# Mutating a minibinder against an HTH merR-type domain-containing protein

The target was an HTH merR-type domain-containing protein from Actinomycetes: MRGDPTPRSARGVYGISVASELSGIPPQTLRHYERRGLLTPARSDGGTRRYSDDDLARLKRISQLVDQGVNLVGVAHILDLESKNDQLKADYSALELLNAKLKTRQNPERAAAPRQCRGEARREAV

The starting binder, an 84-residue minibinder, was: SPRERRLRRLRARFLELDRLAEARARRSKSKSVRASVAWWGRQFREKPNNIAVLEMLIEAQEEMLARPASADAADDADDDDDDD

Co-folded model of the target and the binder:
């Protein structure tokens, strides 16, 4: 796979009016969430907000937390903790992969040894 | 309970702001000034015991009331401040 392009889900493609329609959240509330640091949409060359699919998913998460009774300060903390937890999970998976590669380099004969094929399997059956 | 006392205080604050906002709205035709209040109001009607929603509704009311009346005509254009 050639080097990863920016994931489509992270590309800012929606203007604020379209993001408002898709999320069901009024544009003024979307701007308020940005002012509170809950959302950081990309900006076009002209400085216009561009929301991604990841931004829409984040808006859905914000709405879920508010619906559960969490105020916006608490929402910001939970989103930050969820992001850090995701990063830790990714780091752990990367370390597991690296560790497996280092063990293979230390014991290359082990990767070749699981087979005991000597042509002797037929000496009794045949 | 402390939660019920807080809810009662916030509901009293909401009703006070609602009367002031109604008087302000009779002098303003700006749809965008009321959009966030209407949206949070709908959320509050669906979950009237959700303190976080009620606090957001109150904050939206206070933001609406803090706006100068002369800004209301300009506000109808602000909902489209993206490149569309």
């Amino acid at each position: 796979m050639r080097g990863d392009p920016t994931p489509r889900s992270a590309r800012g493609v929606y203007g604020i009016s379209v993001a408002s329609e898709l999320s069901g959240i009024p544009p003024q509330t979307l701007r308020h969430y940005e002012r509170r640091g809950l959302l950081t949409p990309a900006r076009s060359d002209g400085g216009t907000r561009r929301y991604s699919d990841d931004d829409l998913a984040r808006l859905k998460r914000i709405s879920q937390l508010v619906d559960q009774g969490v105020n916006l300060v608490g929402v910001a903390h939970i989103l930050d903790l969820e992001s850090k937890n995701d990063q830790l999970k990714a780091d752990y998976s990367a370390l597991e992969l690296l560790n497996a590669k280092l063990k293979t380099r230390q014991n290359p004969e082990r990767a070749a040894a699981p087979r005991q094929c000597r042509g002797e399997a037929r000496r009794e059956a045949v | 309970s402390p939660r019920e006392r807080r809810l009662r205080r916030l509901r009293a604050r909401f009703l006070e702001l609602d009367r002031l906002a109604e008087a302000r709205a009779r002098r303003s035709k700006s749809k965008s000034v009321r959009a966030s209040v209407a949206w949070w109001g709908r959320q509050f009607r669906e979950k009237p015991n959700n303190i976080a929603v009620l606090e957001m509704l109150i904050e939206a009311q206070e933001e609406m009331l803090a706006r100068p009346a002369s800004a209301d005509a300009a506000d109808d254009a602000d909902d489209d401040d993206d490149d569309d």

Every structure and binding outcome described here was computed, not measured.

1. Binder alanine 52, which lay in helix 3 against target Gly69, was mutated to tyrosine. This was expected to lower affinity, so the starting design remained the baseline. The variant could not be placed reliably, perhaps because a ring had no room so near the target's backbone.

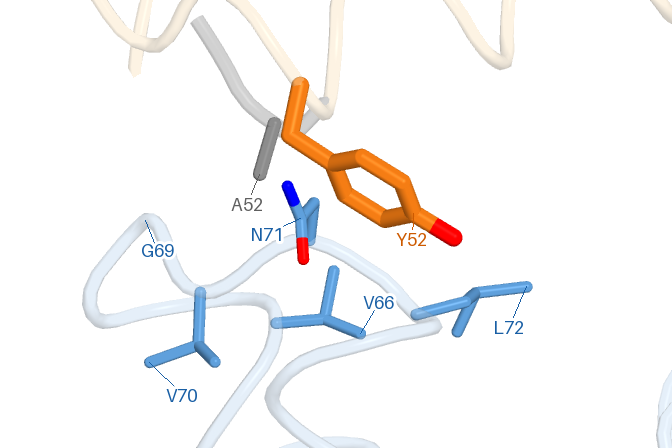
Alanine 52 to tyrosine near target Gly69 and Val70, with the old side chain gray, the new one orange and target residues blue. Here and below, any dashes link polar atoms that lie close in one sampled model; the discussion ignores those that don't recur across predictions.

2. Lysine 47 and valine 53 both became leucine. Lys47, in a loop, had formed a salt bridge with target Asp67, while Val53 in helix 3 grazed target Val66. What the pair did was reduce predicted binding. No dependable pose emerged; losing the charge pair may have hurt, but neither mutation was tested alone.

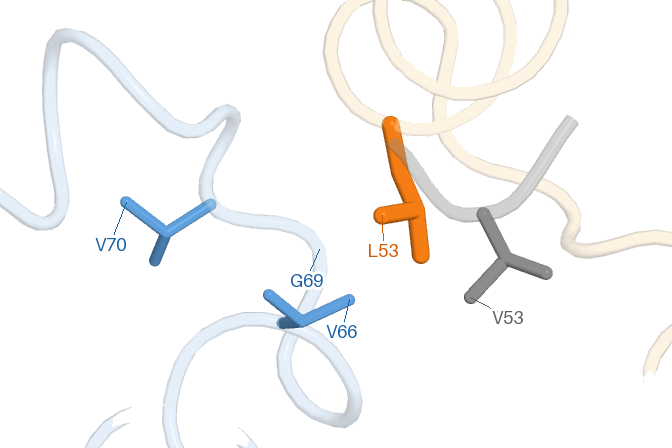
Valine 53 to leucine, superimposed on the baseline pose near target Val66.

3. Aspartate 75 to alanine in helix 4 came with aspartate 83 to proline in the tail. Neither aspartate had touched the target consistently. The combination was a predicted gain for binding and became the baseline. Ala75 made no lasting contact and Pro83 only brushed target Arg49, so the contacts explained little.

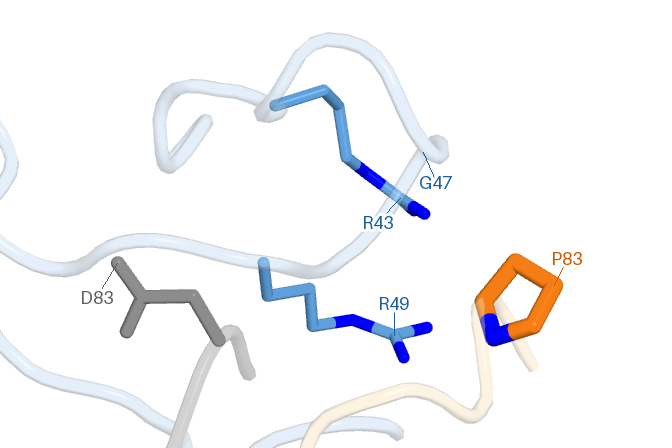
Aspartate 83 to proline near target Arg43 and Arg49, with the earlier binder superimposed on the new pose.

4. Glutamine 43 in helix 2, which had no stable partner on the target, became glutamate. With this mutation, modelled binding was enhanced, and it was carried forward. Oddly, Glu43 sat near the like charge of target Asp67. The pose shifted: binder Ser32 gained target Pro27 and Gln28, and binder Ser36 gained target Pro26 while losing its hydrogen bond to Thr29. Repulsion may have nudged the helix into a better seat.

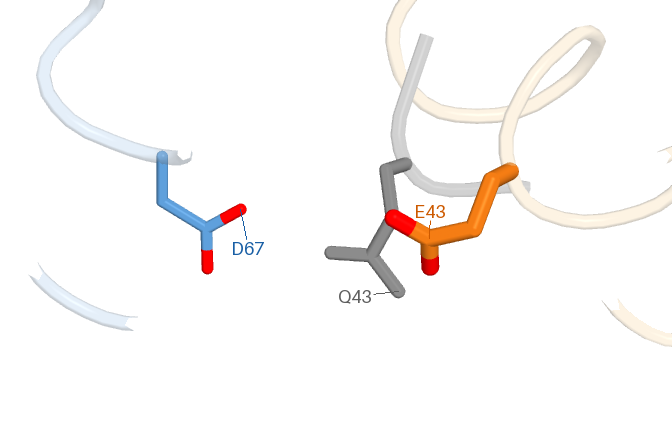
Glutamine 43 to glutamate beside target Asp67.

5. Serine 36 in helix 2 became proline. The serine had nestled against target Pro26 and Gln28, hydrogen bonding to the latter's backbone. The mutation was expected to lower affinity sharply. The placement became uncertain, plausibly because proline, lacking an amide hydrogen, distorted the helix.

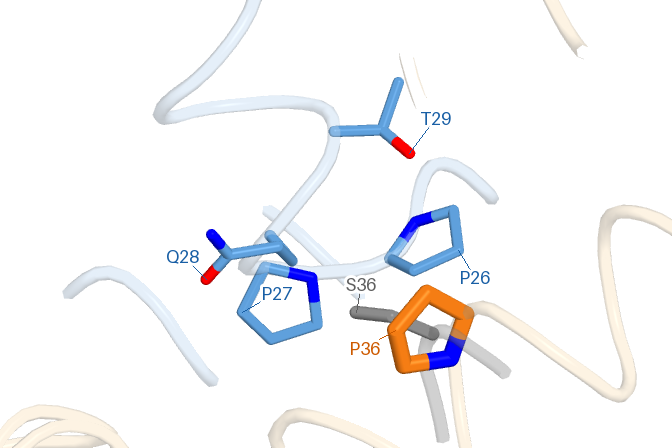
Serine 36 to proline near target Pro26 and Gln28.

6. The same serine 36, against target Pro26 and Gln28, next became glutamine. What this did was greatly reduce predicted binding. Gln36 kept that packing and hydrogen bonded to target Thr29, but binder Ser32 lost target Pro27 and Gln28. The longer side chain probably won its bonds by displacing its neighbours.

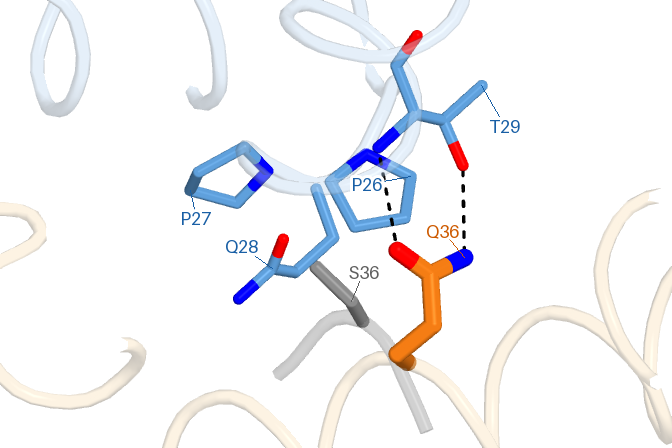
Serine 36 to glutamine near target Pro26, Gln28 and Thr29.

7. Proline 2 to serine was combined with methionine 56 to lysine. Pro2 in helix 1 had no regular target contact, whereas Met56 in helix 3 rested on target Tyr33. This was a large predicted loss, with no trustworthy pose. I suspected the cost of putting a charge into a hydrophobic contact, though the mutations were not separated.

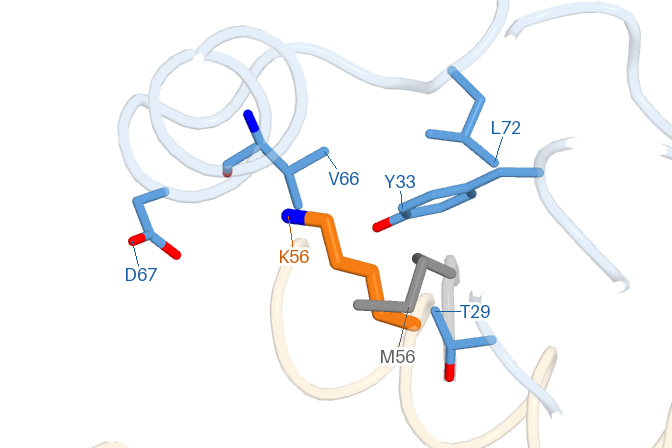
Methionine 56 to lysine, superimposed on the baseline pose near target Tyr33.

8. Arginine 67, in the loop after helix 3, became glutamate. It had hydrogen bonded to target Gln28 while lying near the like charges of target Arg31 and Arg35. With the charge reversed, computed binding was much reduced. No reliable pose remained, but the arginine's reach and hydrogen bond may have outweighed any repulsion.

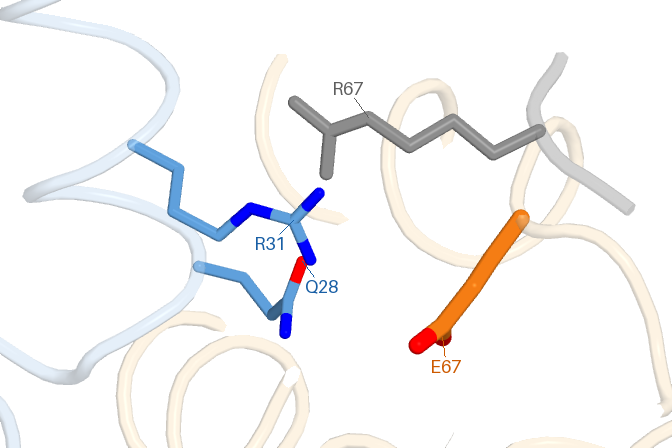
Arginine 67 to glutamate, superimposed on the baseline pose near target Gln28 and Arg31.

9. Tryptophan 40 in helix 2, which leaned on target Gln28 and hydrogen bonded to Thr29, became asparagine. This was expected to lower affinity. Asn40 scarcely reached Thr29, and binder Met56, Glu59 and Met64 lost packing too, suggesting that the large ring helped seat helix 3 as well.

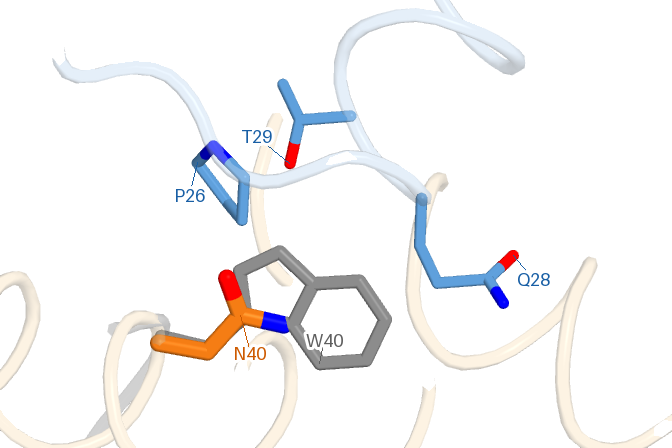
Tryptophan 40 to asparagine near target Gln28 and Thr29.

10. Glutamine 61 in helix 3, without a persistent target contact, became methionine. What this did was boost predicted binding, and it joined the baseline. Met61 did not engage the target either, so any benefit was presumably indirect, perhaps through the binder's own packing.

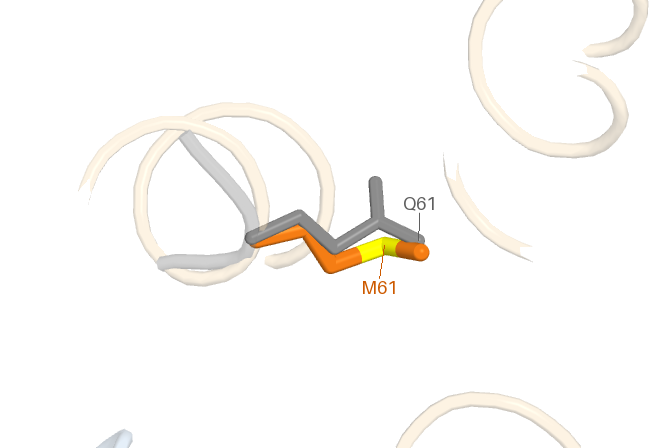
Glutamine 61 to methionine, with no target residue near enough to draw.

11. Serine 32 to leucine came with alanine 35 to asparagine, both in helix 2. Ser32 had touched target Pro27 and hydrogen bonded to Gln28; Ala35 had skimmed target Pro26 and Pro27. The pair was a large loss for modelled binding. Leu32 kept Pro27 without the hydrogen bond, and Asn35 only grazed Pro26. Asparagine's weak preference for helices may have contributed.

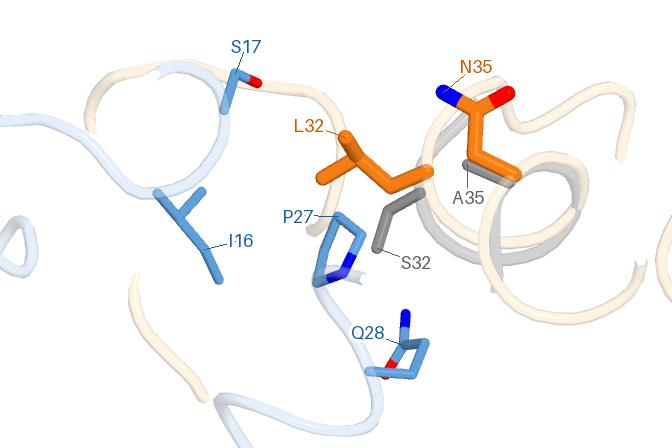
Serine 32 to leucine and alanine 35 to asparagine near target Pro27 and Gln28.

12. Serine 36 to aspartate was paired with alanine 52 to leucine. The serine had met target Pro26 and Gln28, and the alanine target Gly69 and Val70. With both applied, predicted binding fell steeply. The complex could not be modelled with confidence. Both sites had already resisted larger residues, so either could have been responsible.

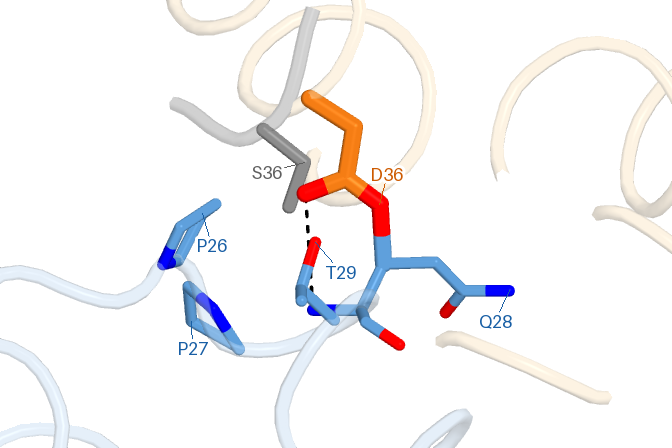
Serine 36 to aspartate near target Pro26 and Gln28.

13. Tryptophan 40, the partner of target Gln28 and Thr29, became glutamine. This was expected to lower affinity greatly. Gln40 held no stable contact, and binder Ser32 and Ser36 lost their hydrogen bonds to target Gln28. As with asparagine, an amide apparently could not replace the indole's bulk.

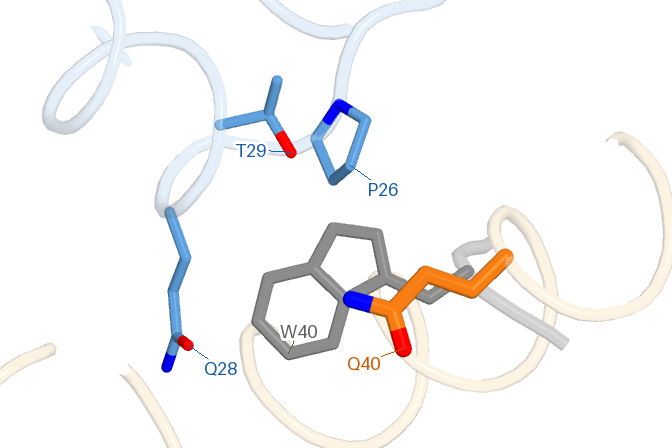
Tryptophan 40 to glutamine near target Gln28 and Thr29.

14. Alanine 60 in helix 3, which sat against target His32, became glycine. What removing the methyl did was reduce computed binding. That contact vanished, and helix 2 traded contacts with target Gln28 for others with Thr29 and Arg31. Lost packing and a more flexible helix were both plausible causes.

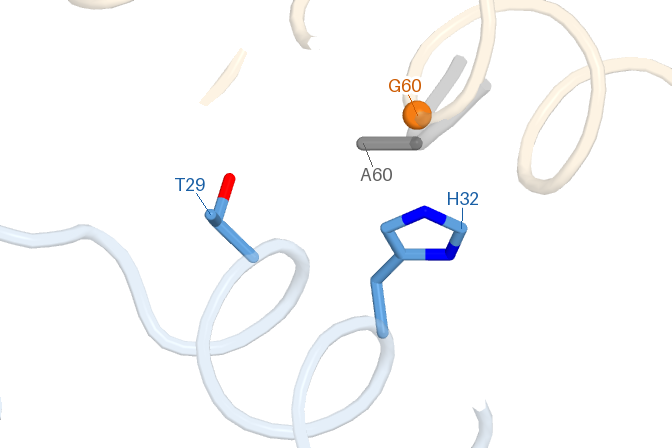
Alanine 60 to glycine near target Thr29 and His32.

15. Methionine 56 to leucine came with glutamate 59 to aspartate in helix 3. Met56 had touched target Tyr33; Glu59 had packed and hydrogen bonded with target His32 and paired with Arg36. This was a predicted loss for binding. Leu56 retained Tyr33 and Asp59 the salt bridge, but its His32 contacts were gone. The shorter acid seemed the likelier cause, though it was not isolated.

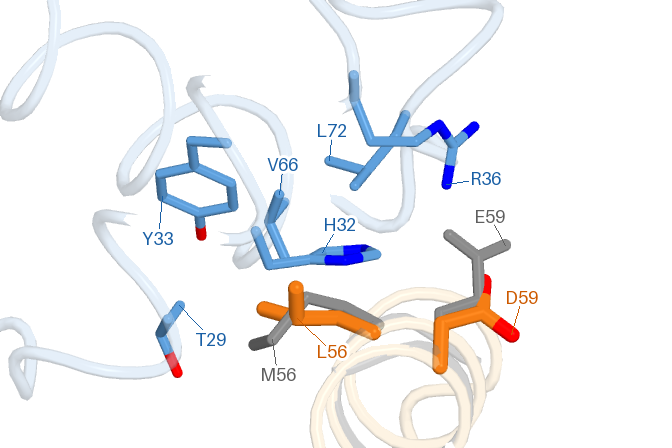
Methionine 56 to leucine and glutamate 59 to aspartate near target His32, Tyr33 and Arg36.

16. Valine 53, now resting on target Val66, became isoleucine. With the extra carbon, modelled binding was reduced. Ile53 still met Val66, while distant binder Asp79 lost target Ile16. The local contacts offered no clear explanation.

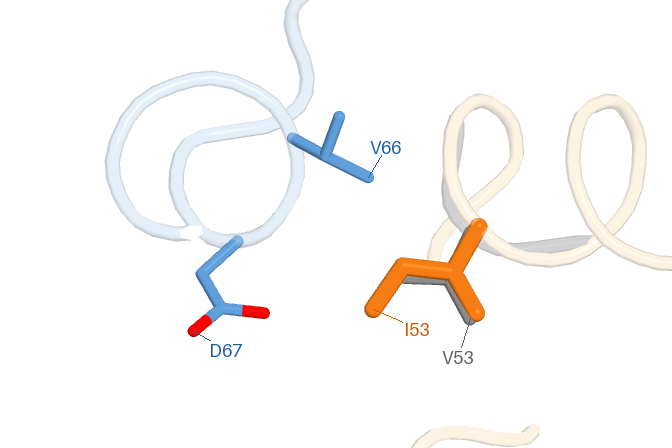
Valine 53 to isoleucine near target Val66 and Asp67.

17. Tryptophan 40 to glutamine was combined with alanine 52 to serine. The tryptophan had contacted target Gln28 and Thr29, and the alanine target Gly69 and Val70. The pair was expected to lower affinity severely. Ser52 hydrogen bonded to the backbone of target Gly69, Val70 and Asn71, but helix 2 lost contacts as in trial 13. Those new bonds evidently could not make up for the missing tryptophan.

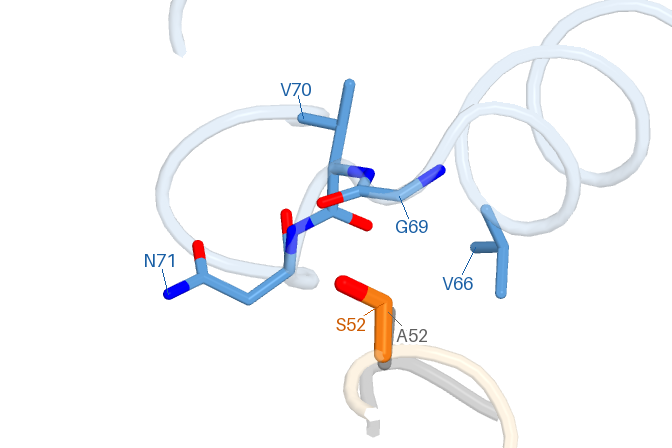
Alanine 52 to serine near target Gly69, Val70 and Asn71.

18. Serine 32, which touched target Pro27 and hydrogen bonded to Gln28, became phenylalanine. What this did was leave predicted binding about as it was, and the baseline stood. Phe32 lay against target Ile16 and Pro27, while binder Ala75 and Asp76 picked up target Arg31, perhaps offsetting the lost hydrogen bond. Bulk at this position was therefore unlikely to explain trial 11 by itself.

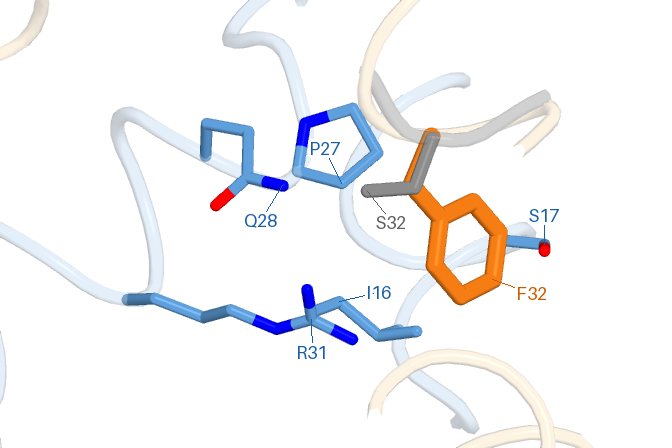
Serine 32 to phenylalanine near target Ile16, Pro27 and Gln28.

19. Tryptophan 39 in helix 2 became leucine. It had covered target Pro26 and hydrogen bonded to the backbone of Gly24. The mutation was roughly neutral for predicted binding and was not kept. Leu39 still met Pro26 as nearby contacts rearranged, suggesting that hydrophobic cover mattered more than the hydrogen bond.

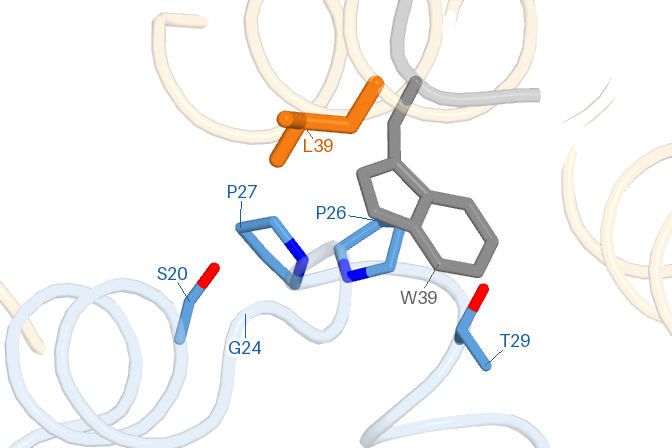
Tryptophan 39 to leucine near target Gly24 and Pro26.

The best design, from trial 10, combined glutamine 43 to glutamate, glutamine 61 to methionine, aspartate 75 to alanine and aspartate 83 to proline. It was predicted to bind far better than the start, with a confidently modelled interface.

Its sequence was: SPRERRLRRLRARFLELDRLAEARARRSKSKSVRASVAWWGREFREKPNNIAVLEMLIEAMEEMLARPASADAAADADDDDDPD

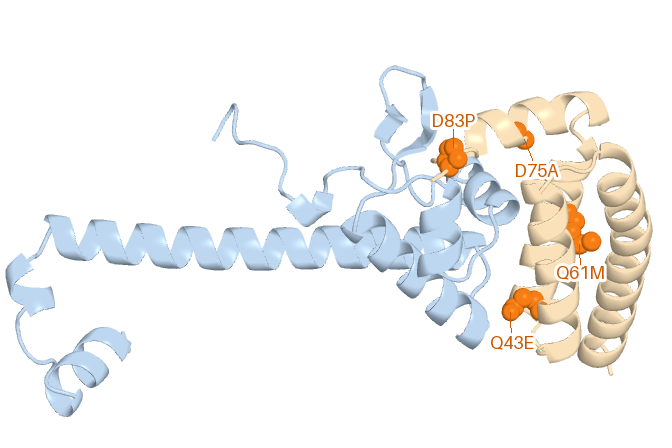
The final complex, with the target pale blue, the binder pale orange and the mutated side chains as orange spheres.

Against this target, the predictions favored an interface carried by binder helices 2 and 3. Helix 2 did best with a small serine at 36 and a bulky tryptophan at 40, facing target Pro26 to Thr29. Positions 32 and 39 were more forgiving, accepting phenylalanine and leucine respectively. In helix 3, the preference was for compact Ala52 and Val53 against target Val66, Gly69 and Val70, hydrophobic Met56 on target Tyr33, Ala60 on target His32, and a glutamate at 59 long enough to reach both His32 and Arg36.

Around that core, the predictions favored keeping binder Arg67 on target Gln28 and, less certainly, binder Lys47 on target Asp67. They argued against enlarging 36 or 53, putting bulk at 52, shrinking 40 or 60, or reversing the charge at 67, and extra hydrogen bonds did not rescue a disturbed fit. The predicted gains all came from positions that had no steady target contact before mutation.